Client: The target is competence protein ComK from Sporosarcina: MKDEISLFISRTLALKSVHSGKYFSKIITMDGIYFSTLKPIDLLNKACLRHHSSKAGRKEAAKELLKYRQKTPFLISDEVGVFPTNGSKNPDCIWIFSHFFDAKRLDSKNTLLTFNNEITINVPVSLYTVTKQKTRLHTLLSHVQYSKNQYISEQSLFGVKEEHTKYDTESTD

The starting minibinder is: MELIYLNVRPGGEITLKPVNGPLDEEDLEFAERAFEEHIEEQGAENPEEPLRKAREVIEELRRRRAAQ

In silico complex, binder last:
């Protein structure tokens, strides 16, 4: 049986604040929409705790690797990460999980995300911002996979080469 | 964590259900607003029909609570 936080980690596409009565989060998932009494930062921290860490620790690790201080994406696990569309204290901030999506410009301040299950989400930031944040998150995910593959390659007596690692990028030479 | 599941499907079915126990009146008031906001965000050409259906679901739940 998977518990609620495990499903949150694996099924969520986007997470945003709401502030109405006792509910503080809107959780857009592959299975529909949930509302939670926990704030987005508390949900994200519980998700990180499931993977033996904290949101603060994951964010600090991401800052160290990316060398950027603002709107820092972070990993919840080796397979799942998130990026914020805005600064995390901005009430319009939406956290986008590391599922595949296409992004299309709606106007200078709005972007449409389309996920594989045909769910669409409007985010209140430019296509450039979405693309930059997605790339930064991909860098974190790729770095974890590269480190694991490099360790395996060293055990097989092959030399360490960055281009030997297969990520979700196109194969090179 | 306390969850409410809300979905409004194209072609008509509207689902509201508790995930972690029965809904109280505060939950139903929230769900009514959340339905309205979600339907508005969808930008449907004819929002009146899904809004009517959502309100019917809420009122039925209210009636069931009042009968207890």
């Amino acid at each position: 049986m998977k518990d609620e936080i495990s499903l949150f980690i694996s099924r969520t596409l986007a997470l945003k604040s709401v502030h109405s009565g006792k509910y503080f989060s809107k959780i857009i998932t592959m299975d529909g929409i949930y509302f939670s009494t926990l704030k987005p930062i508390d949900l994200l921290n519980k998700a990180c705790l499931r993977h033996h860490s904290s949101k603060a620790g994951r964010k600090e690790a991401a800052k160290e690797l990316l060398k950027y201080r603002q709107k820092t994406p972070f990993l919840i696990s080796d397979e799942v990460g998130v990026f914020p569309t805005n600064g995390s204290k901005n009430p319009d901030c939406i956290w986008i999980f590391s599922h595949f999506f296409d992004a299309k410009r709606l106007d200078s301040k709005n972007t449409l995300l389309t996920f594989n299950n045909e769910i669409t989400i409007n985010v209140p930031v430019s296509l450039y911002t979405v693309t930059k944040q997605k790339t930064r998150l991909h860098t974190l995910l790729s770095h974890v996979q590269y480190s694991k593959n490099q360790y395996i390659s060293e055990q097989s007596l092959f030399g360490v080469k960055e281009e030997h690692t297969k990520y979700d990028t196109e194969s090179t030479d | 964590m306390e969850l409410i599941y809300l979905n409004v499907r194209p072609g008509g079915e509207i689902t509201l259900k508790p995930v972690n126990g029965p809904l109280d009146e505060e939950d139903l008031e929230f769900a009514e607003r959340a339905f309205e906001e979600h339907i508005e965000e969808q930008g449907a050409e004819n929002p009146e029909e899904p809004l009517r259906k959502a309100r019917e679901v809420i009122e039925e739940l209210r009636r069931r609570r009042a009968a207890q």

Consultant: All structures and binding effects here are computational predictions, with no experimental measurements behind them.

Client: The first step edits the binder from R to K at position 33, where the arginine hydrogen-bonds to target S20. Does that make it a better binder?

Consultant: No, it's predicted to be about the same. The lysine finds no lasting contact, which suggests that the bond to target S20 is dispensable. The starting design remains the template, meaning the best design so far, on which each step builds.

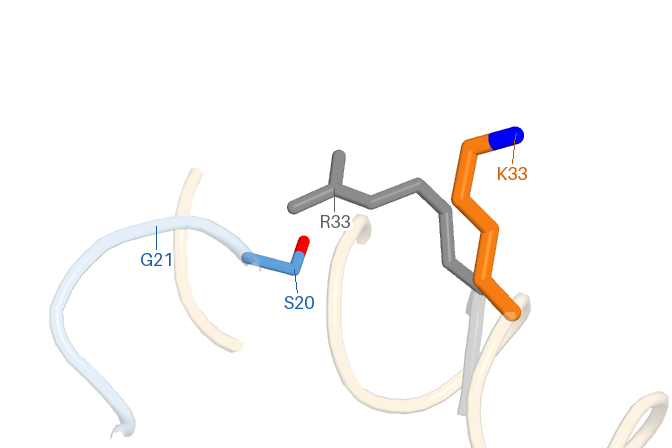
R to K at position 33 near target S20 and G21, with the old side chain gray, the new one orange and target residues blue. Only one of the repeated predictions is pictured each time, with dashes for its possible hydrogen bonds; some don't hold up in repeat predictions, and the text doesn't count them.

Client: Next come Y to M at position 5, D to N at position 24 and R to N at position 33. The tyrosine bonds to the backbone of target D31 and lies against D31, G32 and Y34; the aspartate grazes target K22, and the arginine bonds to S20. What is the consequence for binding?

Consultant: Reduced binding is predicted, with no reliable placement on the target. Losing the tyrosine's contacts is a plausible cause, though the edits can't be separated.

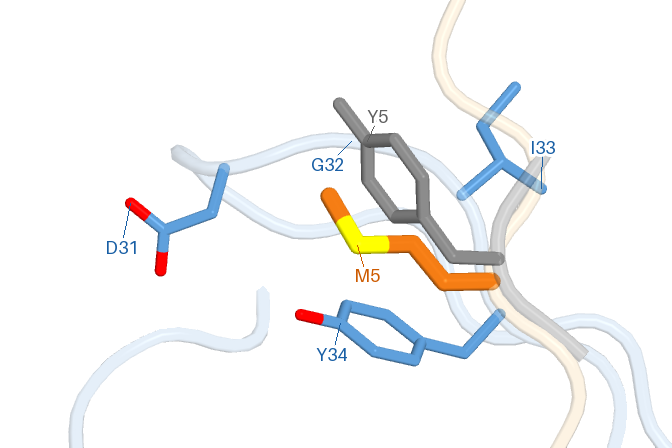
Y to M at position 5, with target D31, G32, I33 and Y34.

Client: Take E to N at position 2, N to R at position 20 and F to I at position 30. On the target, the glutamate contacts K22 and T37, the asparagine bonds to E4, and the phenylalanine rests on S20, Y23 and F35. Could this cost the binder some grip?

Consultant: Yes, the predicted grip loosens greatly. The pose is uncertain, but removing a ring from beside two target aromatics may contribute.

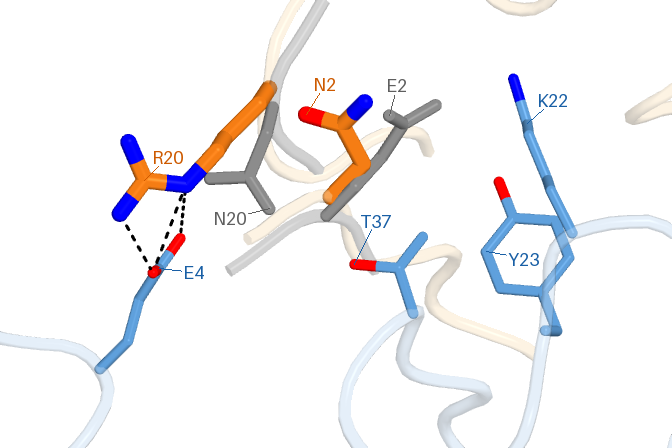
E to N at position 2 and N to R at position 20, with target E4, K22, Y23 and T37.

Client: Now I to P at position 4 and D to R at position 27. The isoleucine touches target Y23 and pairs backbones with F35; the aspartate forms a salt bridge with target K22 and a hydrogen bond with Y23. True or false: this would favor binding.

Consultant: False; it's expected to disfavor binding. No dependable pose emerges. Possible reasons are that proline lacks the backbone NH used in strand pairing, and that arginine puts a positive charge near target K22.

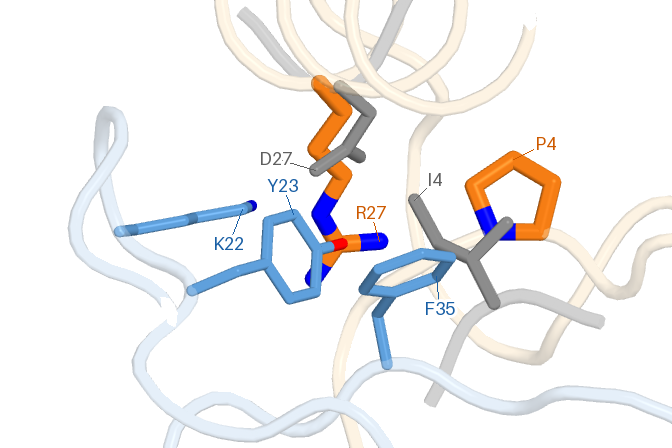
I to P at position 4 and D to R at position 27, laid onto the template's pose beside target K22, Y23 and F35.

Client: This step combines I to L at position 4, L to I at position 6, N to G at position 20 and A to E at position 34. In order, the old residues contact target Y23 and F35; I33 and F35; E4; and F35. True or false: the variant binds less tightly than the template.

Consultant: True, it's predicted to bind less tightly, and its placement is unresolved. Pressing a charged glutamate against target F35 could be costly, but that is only an inference.

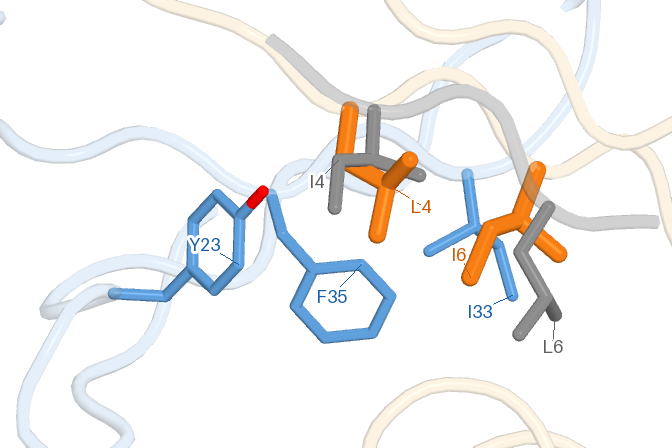
I to L at position 4 and L to I at position 6, with target Y23, I33 and F35.

Client: What about I to W at position 4, L to W at position 6 and F to Y at position 30? Together, the old residues cover target S20, Y23, I33 and F35. Is this a better binder?

Consultant: No, the prediction is a worse one, without a trustworthy pose. All three side chains grow, so they may crowd the interface.

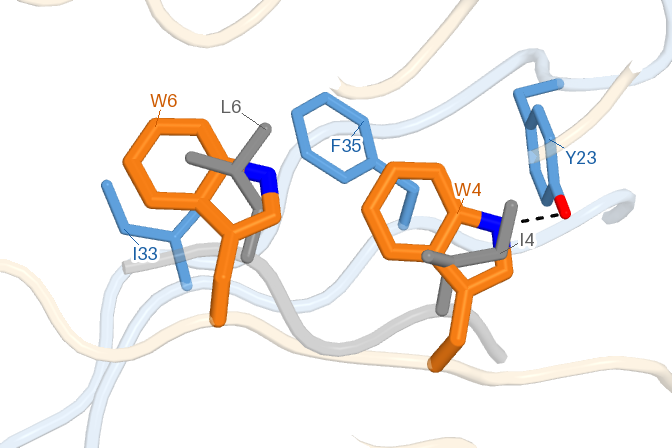
I to W at position 4 and L to W at position 6, with target Y23, I33 and F35.

Client: Summarise the effect of D to Q at position 27 with F to I at position 30. The aspartate holds target K22 and Y23, while the ring lies on target S20, Y23 and F35.

Consultant: Reduced binding, as modelled. The new contacts can't be established, but losing the charge, the ring or both could explain it. The template is still the starting design.

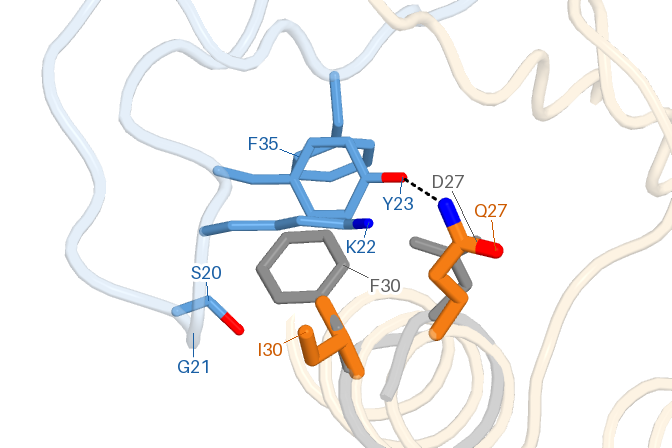
F to I at position 30 and D to Q at position 27, with target S20, G21, K22, Y23 and F35.

Client: Next are E to Q at position 2, L to Y at position 3 and I to V at position 14. The glutamate salt-bridges to target K22 and pairs backbones with T37, the leucine touches target Y34 and S36, and the isoleucine has no stable contact. Could the grip suffer?

Consultant: No, the computed grip tightens, and this becomes the template. The glutamine gives up the salt bridge but keeps the backbone pairing, adds a bond to target T37 and leans on Y23. The tyrosine reaches target E4, I27, S36 and L43. Broader packing may help, though no edit can take sole credit.

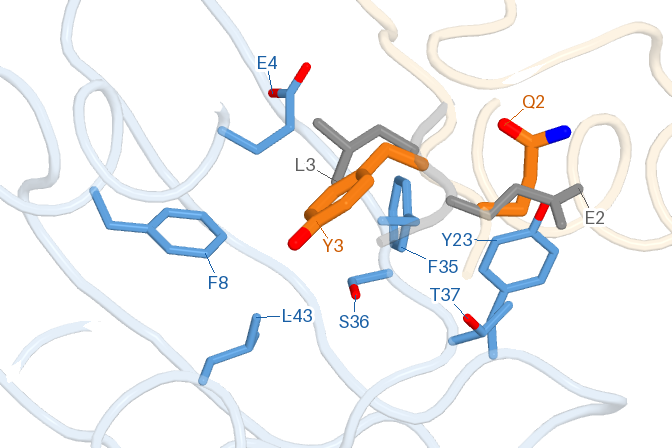
L to Y at position 3 and E to Q at position 2, with target E4, F8, Y23, F35, S36, T37 and L43.

Client: Now L to I at position 6, alone. The leucine pairs backbones with target I33 and touches F35. True or false: this would favor binding.

Consultant: True, by prediction, and the edit joins the template. Isoleucine keeps those contacts and also nestles against target I33, while binder N7 meets target G32. Its branching near the backbone suits strands, which probably helps the fit. The same edit appeared earlier in a losing group, so companions can mask a benefit.

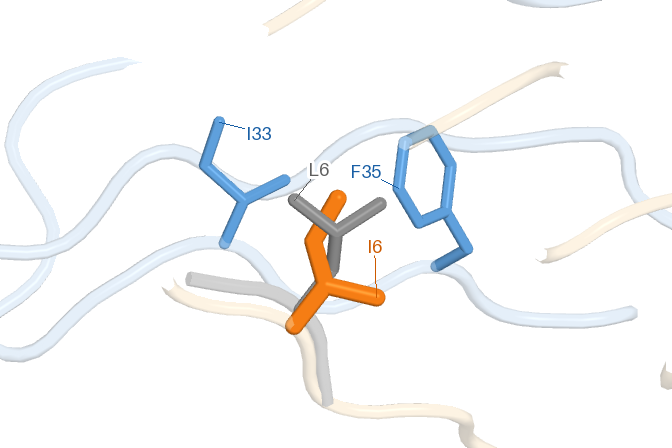
L to I at position 6, with target I33 and F35.

Client: Consider Y to I at position 3 and E to N at position 26. The tyrosine touches target I27, S36 and L43, and the glutamate touches target K22. True or false: this binds less tightly.

Consultant: False; predicted binding is roughly equal, so the template stays. Isoleucine settles against target E4, Y34 and S36, while asparagine makes no persistent contact. One set of packing contacts may substitute for another.

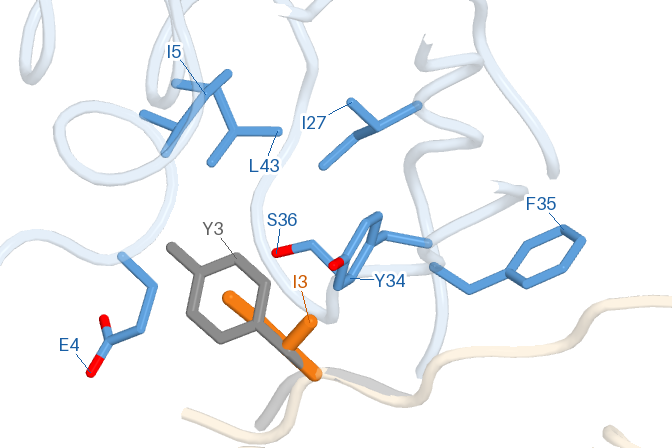
Y to I at position 3, with target E4, I5, I27, Y34, F35, S36 and L43.

Client: This step has Q to N at position 2, V to T at position 19, F to M at position 30 and E to R at position 41. The old residues respectively contact target Y23 and T37; D3 and Y34; S20, Y23 and F35; and K26, through a salt bridge. Does the binder improve?

Consultant: No, it's predicted to be far worse, with no credible pose. Reversing the charge beside target K26 and removing the ring are both suspects.

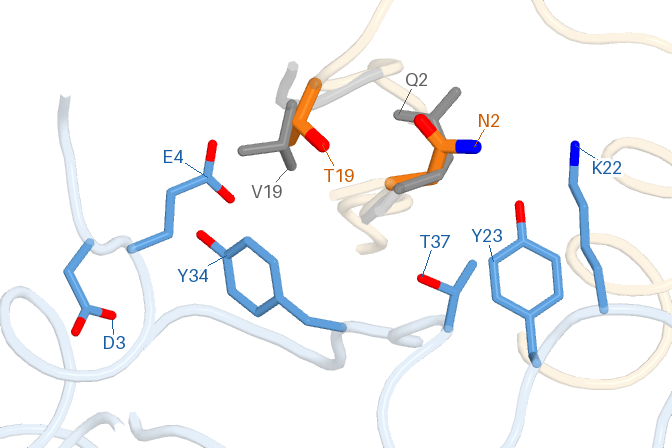
Q to N at position 2 and V to T at position 19, with target D3, E4, K22, Y23, Y34 and T37.

Client: Then I to F at position 6 and F to L at position 30. The isoleucine sits against target I33 and F35, and the phenylalanine against target S20, Y23 and F35. How would you sum up the effect?

Consultant: Greatly reduced predicted binding. Binder F6 keeps the same partners, while binder L30 loses only target S20. The contacts hardly explain so large a drop; shape may matter at either position.

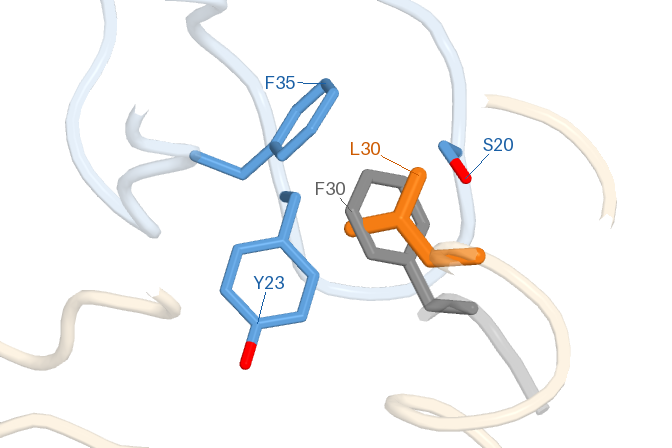
F to L at position 30, with target S20, Y23 and F35.

Client: Could D to L at position 27 cost some grip? The aspartate has a salt bridge to target K22, and both bonds to and rests on target Y23.

Consultant: Yes, the modelled grip loosens sharply. Leucine merely brushes target Y23, and new polar contacts elsewhere don't compensate. Since this edit stands alone, it strongly suggests that the site needs the aspartate's charge or hydrogen bonding.

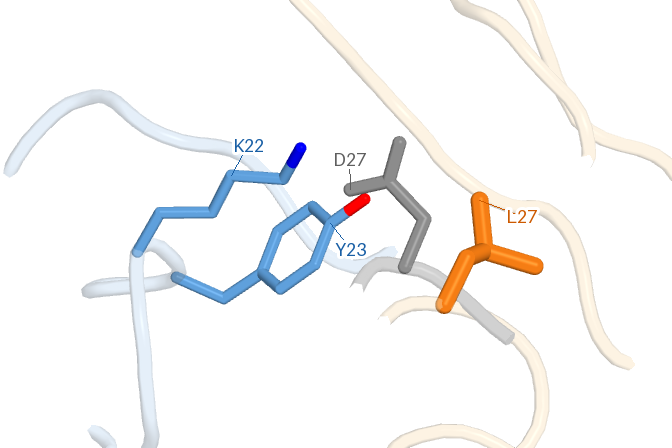
D to L at position 27, with target K22 and Y23.

Client: Next, Y to L at position 3 and G to Q at position 21. The tyrosine touches target I27, S36 and L43; the glycine has no regular partner. True or false: the pair would favor binding.

Consultant: True in the predictions, and both enter the template. The restored leucine meets target F8, Y34 and S36, and binder I4 gains packing against target F35. The glutamine has no settled contact. The strand may seat better, but either edit could be responsible.

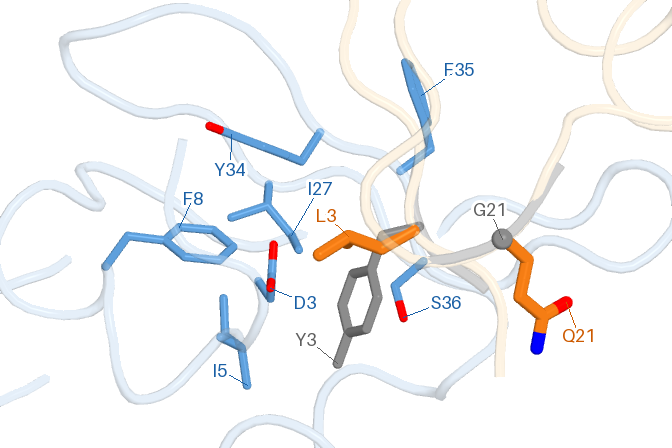
Y to L at position 3 and G to Q at position 21, with target D3, I5, F8, I27, Y34, F35 and S36.

Client: Now I to L at position 4, K to R at position 17, V to I at position 19 and E to R at position 49. The isoleucine contacts target Y23 and F35, the valine touches target Y34, and the others lack stable contacts. True or false: this binds less tightly.

Consultant: False; it's predicted to bind more tightly and becomes the template. Binder L4 retains target Y23 and the backbone bond to F35, and binder I19 retains target Y34. Binder M1, N7 and Q21 gain contacts with target I5, G32 and K22 respectively, while some others vanish. These shifts reveal no single cause.

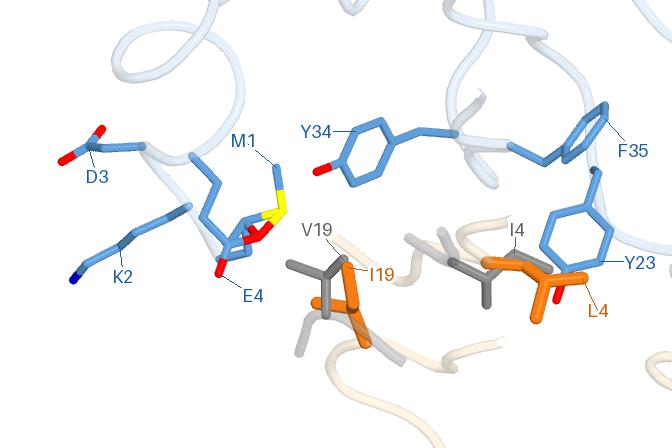
I to L at position 4 and V to I at position 19, with target residues including Y23, Y34 and F35.

Client: Take Q to L at position 2, I to K at position 6, E to Q at position 26 and F to W at position 30. On the target, the glutamine pairs with T37, the isoleucine contacts I33 and F35, the glutamate skims G21 and K22, and the ring covers S20, Y23 and F35. Is this a better binder?

Consultant: No, a far worse one is predicted, and its placement is unclear. A charge on the hydrophobic patch or an oversized ring could be to blame.

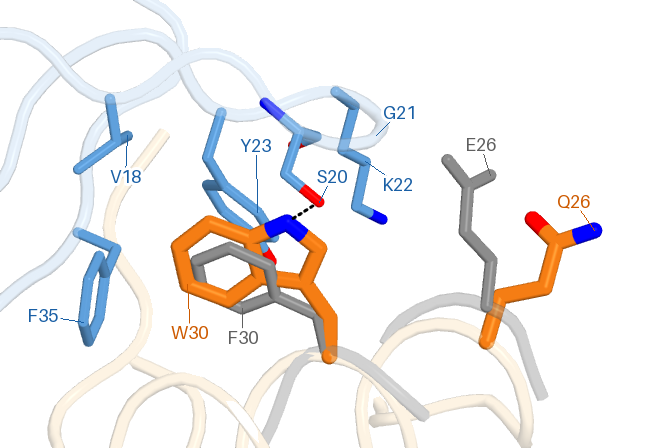
F to W at position 30 and E to Q at position 26, with target V18, S20, G21, K22, Y23 and F35.

Client: Summarise M to V at position 1, L to K at position 3 and E to F at position 37. The methionine touches target I5, L38 and L43, the leucine touches target Y34 and S36, and the glutamate grazes target K26.

Consultant: Much reduced binding is expected. Valine keeps only target L38, lysine touches target Y34 and bonds to the backbone of S6, and phenylalanine scarcely reaches target K26. Lost hydrophobic packing is a likely contributor.

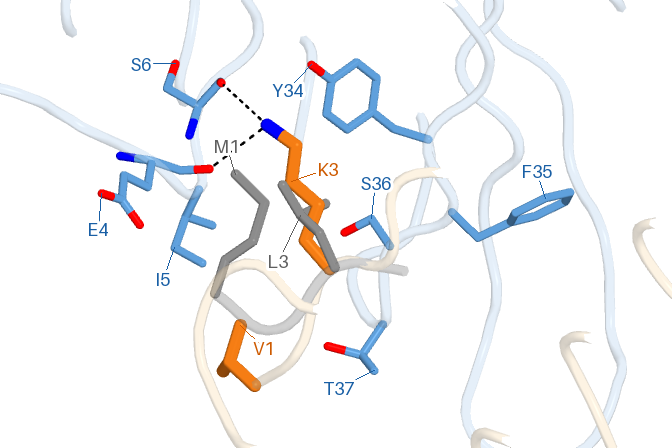
L to K at position 3 and M to V at position 1, with target E4, I5, S6, Y34, F35, S36 and T37.

Client: Consider Y to D at position 5, F to H at position 30 and E to D at position 37. The tyrosine contacts target D31, G32 and Y34, the phenylalanine covers target S20, Y23 and F35, and the glutamate brushes target K26. Could the grip weaken?

Consultant: Yes, the predicted grip loosens greatly. Binder D5 keeps only target Y34, and binder D37 has no lasting partner. Histidine preserves the ring's contacts and bonds to target S20, but binder L3, I6 and N7 lose some packing. Replacing tyrosine with an acid near target D31 may hurt, as may histidine's polarity.

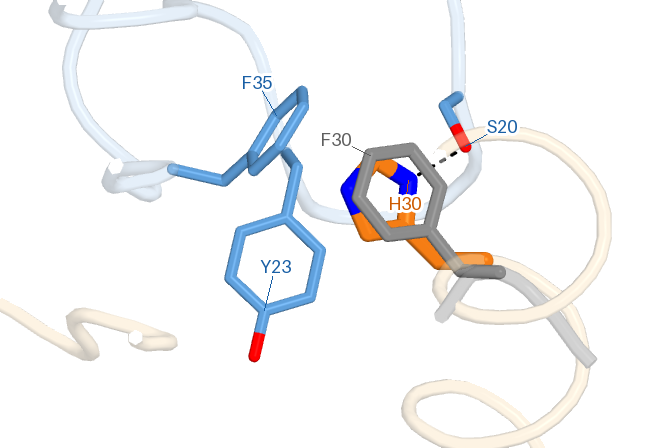
F to H at position 30, with target S20, Y23 and F35.

Client: Which design comes out best overall?

Consultant: The template from step fifteen, predicted to bind far better than the start and with a confidently modelled interface: MQLLYINVRPGGEVTLRPINQPLDEEDLEFAERAFEEHIEEQGAENPERPLRKAREVIEELRRRRAAQ

It carries Q2, L4, I6, V14, R17, I19, Q21 and R49 as its changed residues.

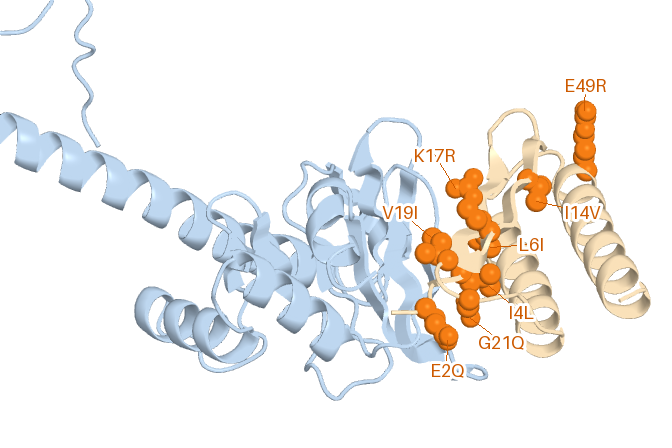
The whole final complex, with the target pale blue, the binder pale orange and side chains that differ from the start as orange spheres.

Client: So what does this target want from a binder?

Consultant: The predictions favor backbone pairing from binder positions 2, 4 and 6 to target T37, F35 and I33, supported by hydrophobic side chains. On the binder, that means methionine at 1, leucine at 3 (though tyrosine and isoleucine seem tolerated), leucine or isoleucine at 4, tyrosine at 5 and isoleucine at 6. From the binder's helix, they favor aspartate at 27 for target K22 and Y23, phenylalanine at 30 against target Y23 and F35, and perhaps glutamate at 41 for target K26.

Single edits support binder I6 and D27; the other preferences rest on grouped edits. Every variant replacing binder F30 fares worse, though none changes it alone. The predictions argue against losing the acid at 27 and, more tentatively, against proline, very bulky residues at 4 and 6, or charges in the strand's packing positions.